Engineer: The target is a NIF system FeS cluster assembly NifU C-terminal domain-containing protein from Chloroflexota: MEEQLRGLIEQLSAYIETYHGGEVEYIGFDGKVVKVRLGGACLGCPLSPVTLKGWVEGTIKQFFPEIHVEEESAS

The starting design is a 79-residue minibinder: SMIRRFRRIFERVAAEEIEKVRSRLSRREIDSIYREMDGMLQVLVAFYRLTGGKVSLEKAENFARWAARRIIADVLANQ

Predicted starting complex, target first:
């Protein structure tokens, strides 16, 4: 499952970068929650962190309804 | 092949969802929706390969419809 989640997130990051100017980094997975880092200071990009998380979690839920997505704090 | 079937599903679903709001979309916006749907098809195909072929036609259709609705909503919001 973790390998499939990582691969899906990598493909989704490519999609998001191309069409929305954001960035998604896989951080880890504990069996229930996948942690991601959301980034991309896309000047002029309309995506908020909430909208970007919505794309990521919505896509994952289509294939893994039981998995939740949490954003890793960037510091 | 399954990939051709996925593509046909994506094309059909995109057309169905676009038709619901066609009067609110320009031709350029419609073309953009189809291009972005092709990007999401690539995500599905990659996942199909990662799972060793474990994506049903029903799941592909559900994903396509969810993606089309979200893409269209973004287009309408950014007009």
């Amino acid at each position: 499952m973790e390998e499939q989640l990582r691969g899906l997130i990598e493909q989704l990051s490519a999609y998001i970068e191309t069409y929305h100017g954001g960035e998604v980094e896989y951080i880890g997975f504990d069996g229930k929650v996948v942690k991601v880092r959301l980034g991309g200071a896309c000047l002029g990009c309309p995506l908020s962190p909430v909208t970007l998380k919505g794309w990521v979690e919505g896509t994952i839920k289509q294939f893994f309804p039981e998995i939740h997505v949490e954003e890793e704090s960037a510091s | 092949s399954m990939i051709r079937r996925f593509r046909r599903i994506f094309e059909r679903v995109a057309a169905e969802e676009i038709e619901k709001v066609r009067s609110r979309l320009s031709r350029r916006e419609i073309d953009s929706i189809y291009r972005e749907m092709d990007g999401m098809l690539q995500v599905l195909v990659a996942f199909y390969r990662l799972t060793g072929g474990k994506v049903s036609l029903e799941k592909a259709e559900n994903f396509a419809r969810w993606a089309a609705r979200r893409i269209i909503a973004d287009v309408l919001a950014n007009q």

Where do they meet?

Analyst: Binder helices 2 and 3 cover a mostly helical site, including target Tyr15, Tyr19, Trp55, Gln62 and Phe63. Every structure and binding verdict here is computed, not measured.

Engineer: What do the binder substitutions Met40Arg and Asn62Ser do?

Analyst: Met40 rests against target Tyr15 and Trp55, and Asn62 grazes target Gln62. The pair ranks worse than the start. Those contacts persist, but binder Arg35 and Glu36 lose contacts with target Tyr19. Charge may suit position 40 poorly.

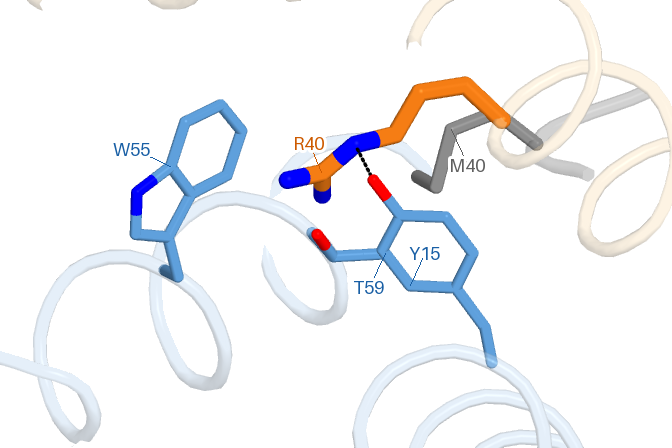
Met40Arg beside target Tyr15, Trp55 and Thr59, with the old side chain gray, the new orange and target residues blue. Only one of the repeated predictions is pictured each time, with dashes for its possible hydrogen bonds; the text goes by what most predictions agree on, which may be fewer bonds.

Engineer: And Glu36Ala with Phe63Val?

Analyst: Glu36 hydrogen-bonds to target Tyr15 and His20, while binder Phe63 meets target Thr59, Gln62 and Phe63. Computed binding goes down. Alanine loses the bonds and valine misses Thr59, so either truncation could be responsible.

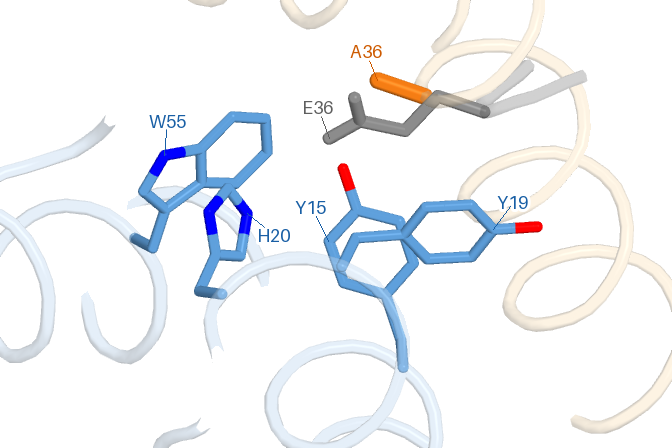
Glu36Ala near target Tyr15, Tyr19 and His20.

Engineer: What about Val43Ile and Trp66Leu?

Analyst: Val43 brushes target Leu8, Gln11, Leu12 and Tyr15; Trp66 covers target Trp55, Gly58, Thr59 and Gln62. This is expected to hurt. Isoleucine fits closer, but leucine only skims Gln62, and the missing ring probably outweighs that gain.

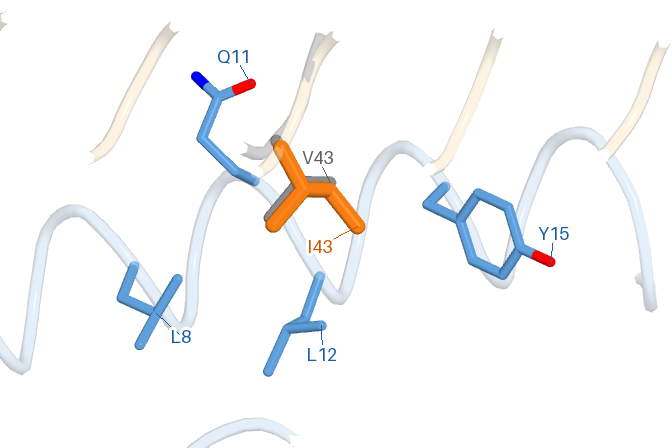
Val43Ile among target Leu8, Gln11, Leu12 and Tyr15.

Engineer: Glu36Phe with Lys59Tyr?

Analyst: Glu36 has its hydrogen bonds, and Lys59 bonds to the backbone of target Gln62. The design ranks far worse. Tyrosine adds a backbone bond to target Phe63, but phenylalanine trades polar bonds for contact with target Trp55. Its bulk may disturb that region.

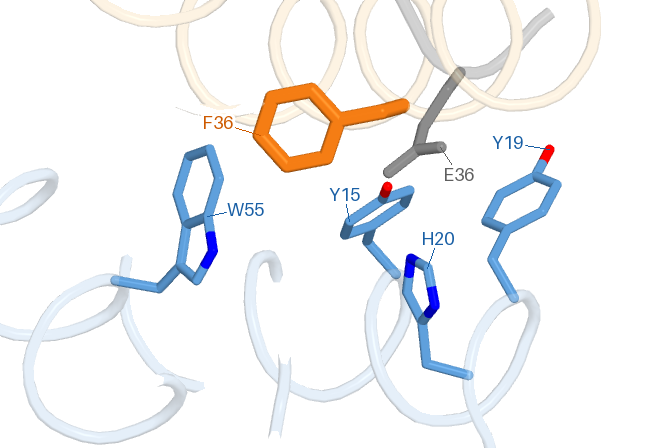
Glu36Phe near target Tyr15, His20 and Trp55.

Engineer: Glu36Ser and Ile71Leu?

Analyst: Glu36 reaches target Tyr15, Tyr19 and His20, and Ile71 touches target Trp55. Computed binding is about level, so the start stays. Serine loses the hydrogen bonds, leucine keeps Trp55, and binder Phe47 gains target Gln4. Those bonds may be dispensable, or their loss offset.

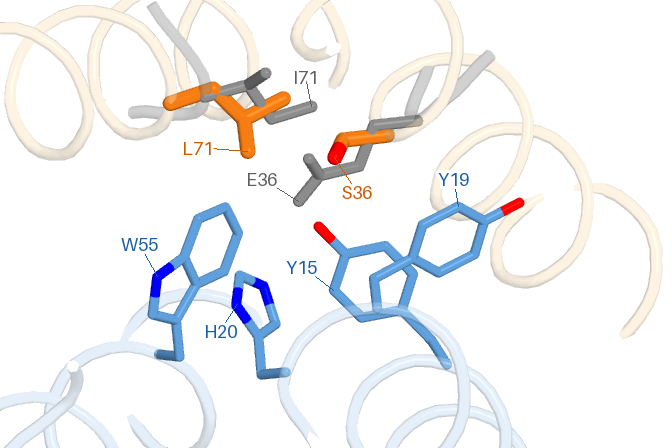
Glu36Ser and Ile71Leu with target Tyr15, His20 and Trp55.

Engineer: How do Val43Glu and Trp66His fare?

Analyst: Val43 sits near target Leu8 and Leu12, and Trp66 against target Trp55. The pair is predicted to bind far worse. No reliable placement emerges; burying a charge beside leucines is one plausible cause.

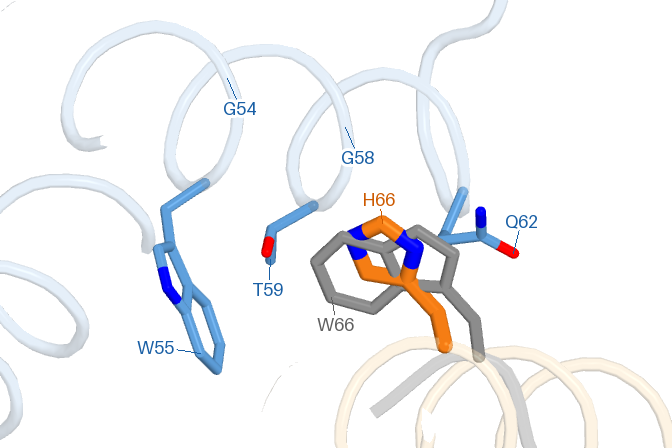
Trp66His with target Trp55, Gly58, Thr59 and Gln62.

Engineer: Gly39Ile with Trp66Leu?

Analyst: Gly39 lightly meets target Tyr15 and Tyr19, while Trp66 lies across target Gly58. Computed binding drops sharply. The complex is uncertain, though crowding at 39 may compound the loss of the ring.

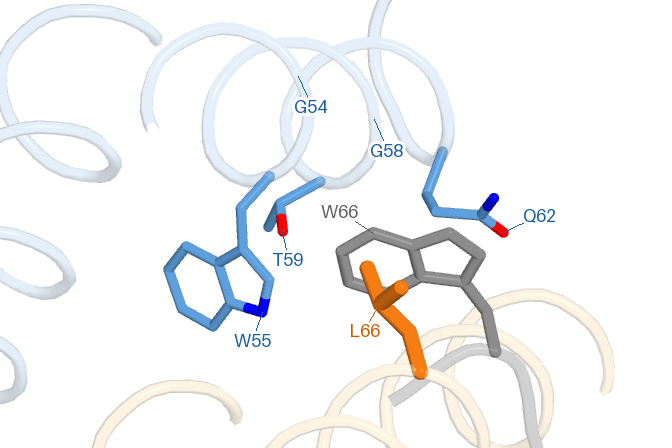
Trp66Leu with target Trp55, Gly58, Thr59 and Gln62.

Engineer: Glu36Gly and Phe47Tyr?

Analyst: Glu36 bonds to target Tyr15 and His20; Phe47 nestles among target Leu8, Phe63 and Phe64. This round underperforms in silico. Glycine loses the bonds and tyrosine loses Leu8. Glycine may loosen the helix, and a hydroxyl may not suit that greasy pocket.

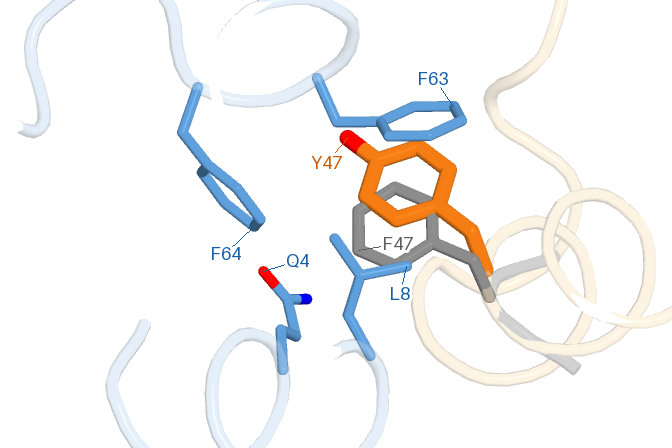
Phe47Tyr among target Leu8, Phe63 and Phe64.

Engineer: Gly39Trp, Ala46Ser and Lys59Trp together?

Analyst: The original residues lie by target Tyr15, Gln11 and Phe63, respectively. The trio ranks far worse. It has no dependable pose to interpret, but tryptophan may not fit where glycine sits.

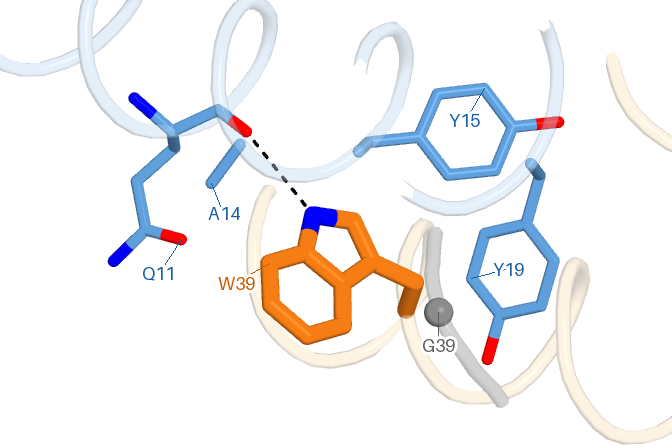
Gly39Trp near target Gln11, Tyr15 and Tyr19.

Engineer: Gly39Gln with Arg70Leu?

Analyst: Gly39 skims target Tyr15 and Tyr19. Arg70 bonds to the backbone of target Thr51 and touches target Gly54 and Trp55. Predicted binding is worse. Glutamine engages both tyrosines, while leucine retains only Trp55. Filling the space at 39 may cost more than it gains.

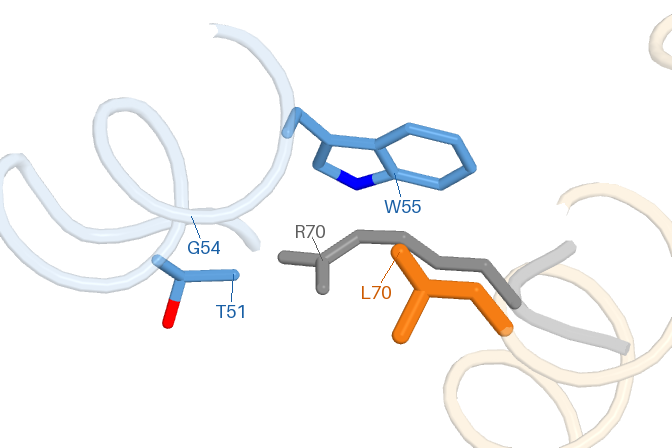
Arg70Leu beside target Thr51, Gly54 and Trp55.

Engineer: Glu36Asn and Arg70Gln?

Analyst: Glu36 bonds to target Tyr15 and His20, and Arg70 to target Thr51. The pair ranks better and becomes the best design so far. Asparagine preserves glutamate's contacts, whereas glutamine merely grazes target Trp55. The contacts don't explain the gain, though shedding charge might.

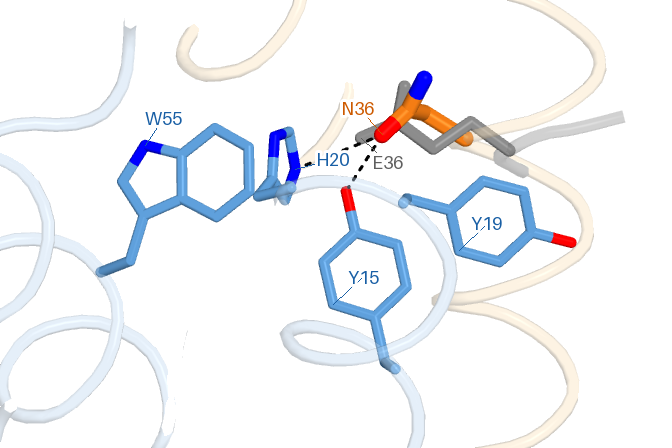
Glu36Asn near target Tyr15, Tyr19 and His20.

Engineer: From there, Asn36Asp and Asn62Ser?

Analyst: Asn36 bonds to target Tyr15 and His20 and leans on both target tyrosines; Asn62 brushes target Gln62. Computed binding goes down. Aspartate keeps the bonds but loses the packing, and serine stays peripheral, suggesting that 36 prefers a neutral group.

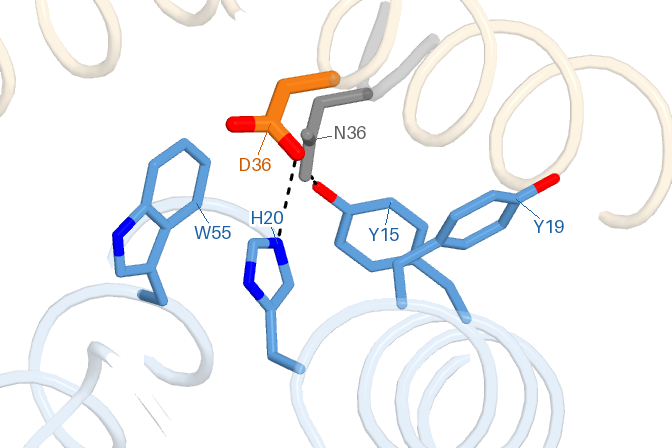
Asn36Asp near target Tyr15, Tyr19 and His20.

Engineer: Met40Trp with Leu50Trp?

Analyst: Met40 now contacts target Leu12 and Tyr15, and Leu50 covers target Gly7. These are expected to hurt greatly. The binder cannot be placed with confidence, perhaps because the rings are too large.

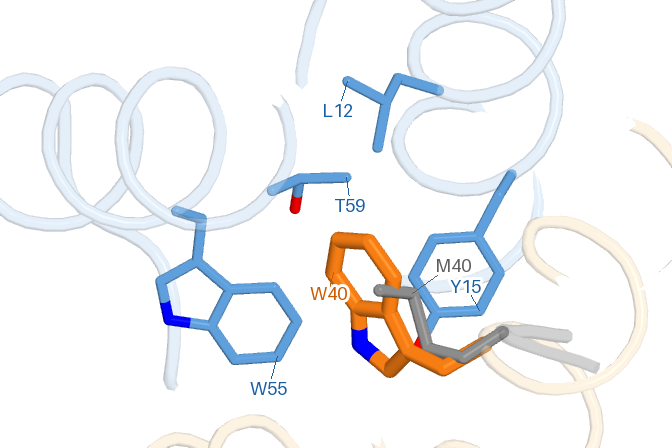
Met40Trp among target Leu12, Tyr15 and Trp55.

Engineer: Asn62Ser with Phe63Leu?

Analyst: Asn62 hardly reaches target Gln62, and binder Phe63 meets target Thr59, Gln62 and Phe63. This outperforms the best design so far in silico, and both are kept. Serine now hydrogen-bonds to Gln62. Leucine gives up Thr59, but binder Val43, Leu50 and Val55 gain contacts, so the helices may settle differently.

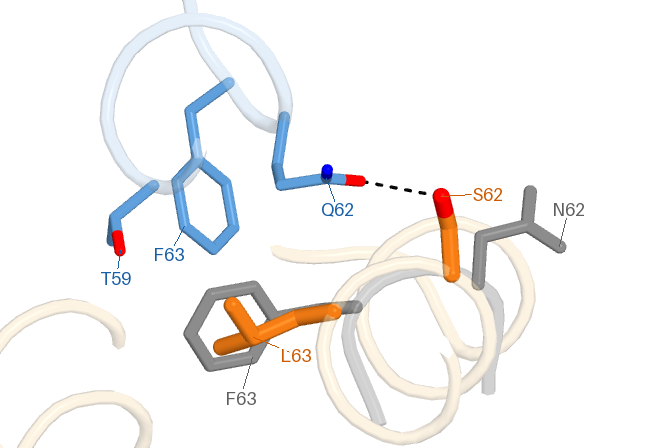
Phe63Leu and Asn62Ser beside target Thr59, Gln62 and Phe63.

Engineer: Lys59Val, Leu63Phe and Trp66Phe?

Analyst: Lys59 bonds to target Gln62, Leu63 touches target Gln62 and Phe63, and Trp66 spans target Trp55 to Gln62. Computed binding goes up, and all three carry forward. Valine loses the bond but still touches target Phe63, binder Phe63 regains target Thr59, and Phe66 keeps tryptophan's partners. The two phenylalanines may fit well together.

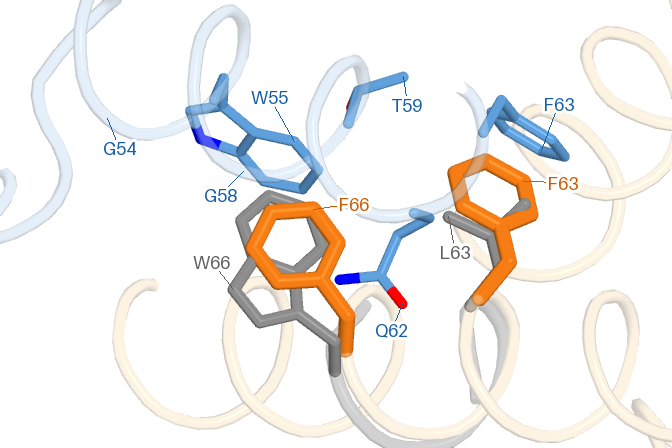
Trp66Phe and Leu63Phe with target Trp55, Thr59, Gln62 and Phe63.

Engineer: Leu50His and Ala77Tyr?

Analyst: Leu50 lies against target Gln4 and Gly7; Ala77 has no steady partner. The pair ranks far worse. Histidine loses Gly7 and tyrosine just brushes target Pro49. Position 50 probably needs a nonpolar side chain.

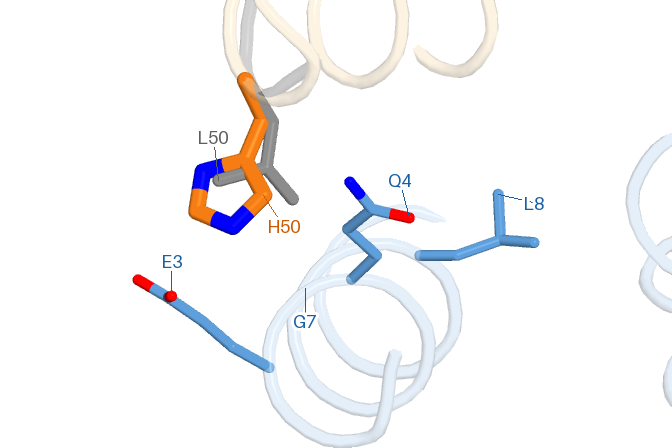
Leu50His near target Gln4, Gly7 and Leu8.

Engineer: Asn36Gln with Val59Lys?

Analyst: Asn36 bonds to target Tyr15 and touches target Tyr19, while Val59 meets target Phe63. The design is predicted to bind worse. Those contacts survive and lysine restores the backbone bond to target Gln62, so contacts leave this unexplained.

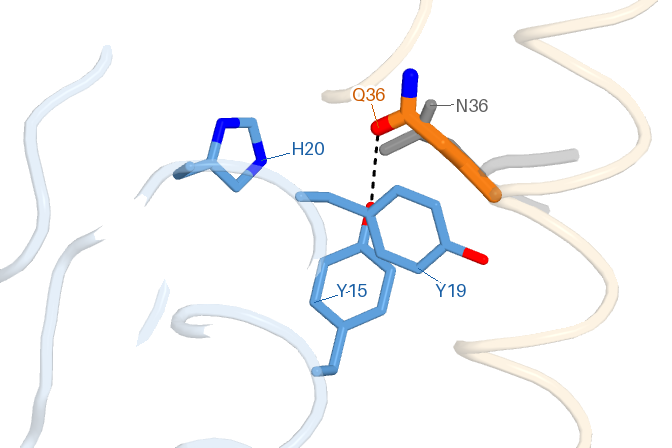
Asn36Gln near target Tyr15, Tyr19 and His20.

Engineer: Asn36His, Ser62Arg and Gln70Glu?

Analyst: Asn36 and Ser62 bond to target Tyr15 and Gln62, respectively, and Gln70 now rests on target Trp55. Computed binding falls steeply. Histidine loses its bond, arginine engages Gln62 further, and glutamate keeps Trp55. A ring at 36 or the new charges could be responsible.

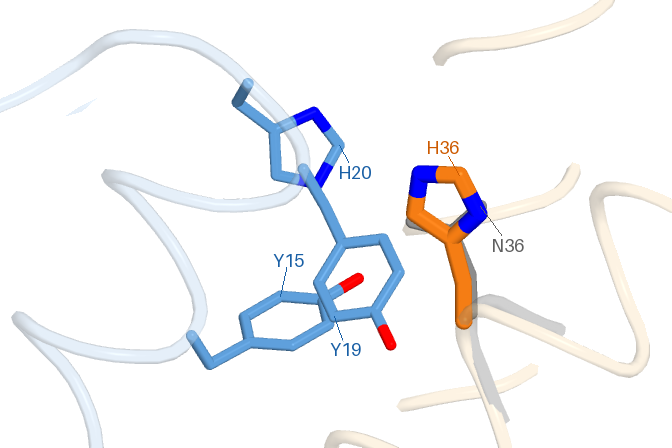
Asn36His near target Tyr15, Tyr19 and His20.

Engineer: Which design is best overall?

Analyst: The one carrying Glu36Asn, Lys59Val, Asn62Ser, Trp66Phe and Arg70Gln, predicted to bind far better than the start: SMIRRFRRIFERVAAEEIEKVRSRLSRREIDSIYRNMDGMLQVLVAFYRLTGGKVSLEVAESFARFAARQIIADVLANQ

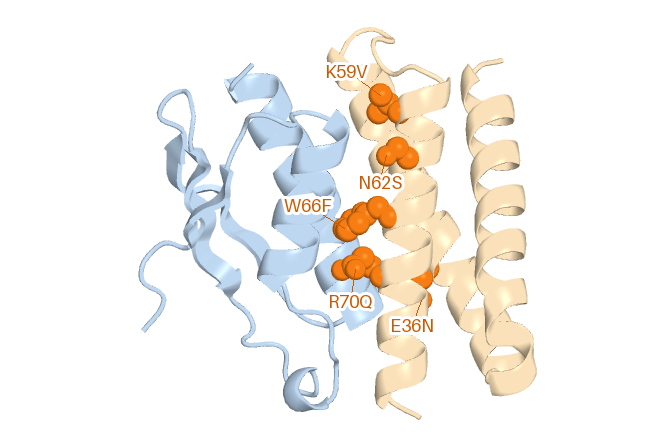
The final complex, with the target pale blue, the binder pale orange and side chains differing from the start as orange spheres.

Engineer: What does this target want from a binder?

Analyst: The predictions favor a hydrophobic face with neutral polar edges, although grouped substitutions make individual preferences tentative. On binder helix 2, Met40 covers target Leu12, Tyr15 and Trp55, Phe47 fills the pocket by target Leu8, Phe63 and Phe64, and Leu50 lies over target Gly7. On helix 3, Val59 meets target Phe63, and phenylalanines at 63 and 66 cover the target helix from Trp55 to Phe63. At the edges, Asn36 bonds to target Tyr15, Ser62 bonds to target Gln62, and Gln70 joins Ile71 against target Trp55.

They also favor keeping glycine at binder position 39, and avoiding rings at 36, charge at 40 or 43, tryptophan at 40 or 50, histidine at 50, and leucine or histidine at 66.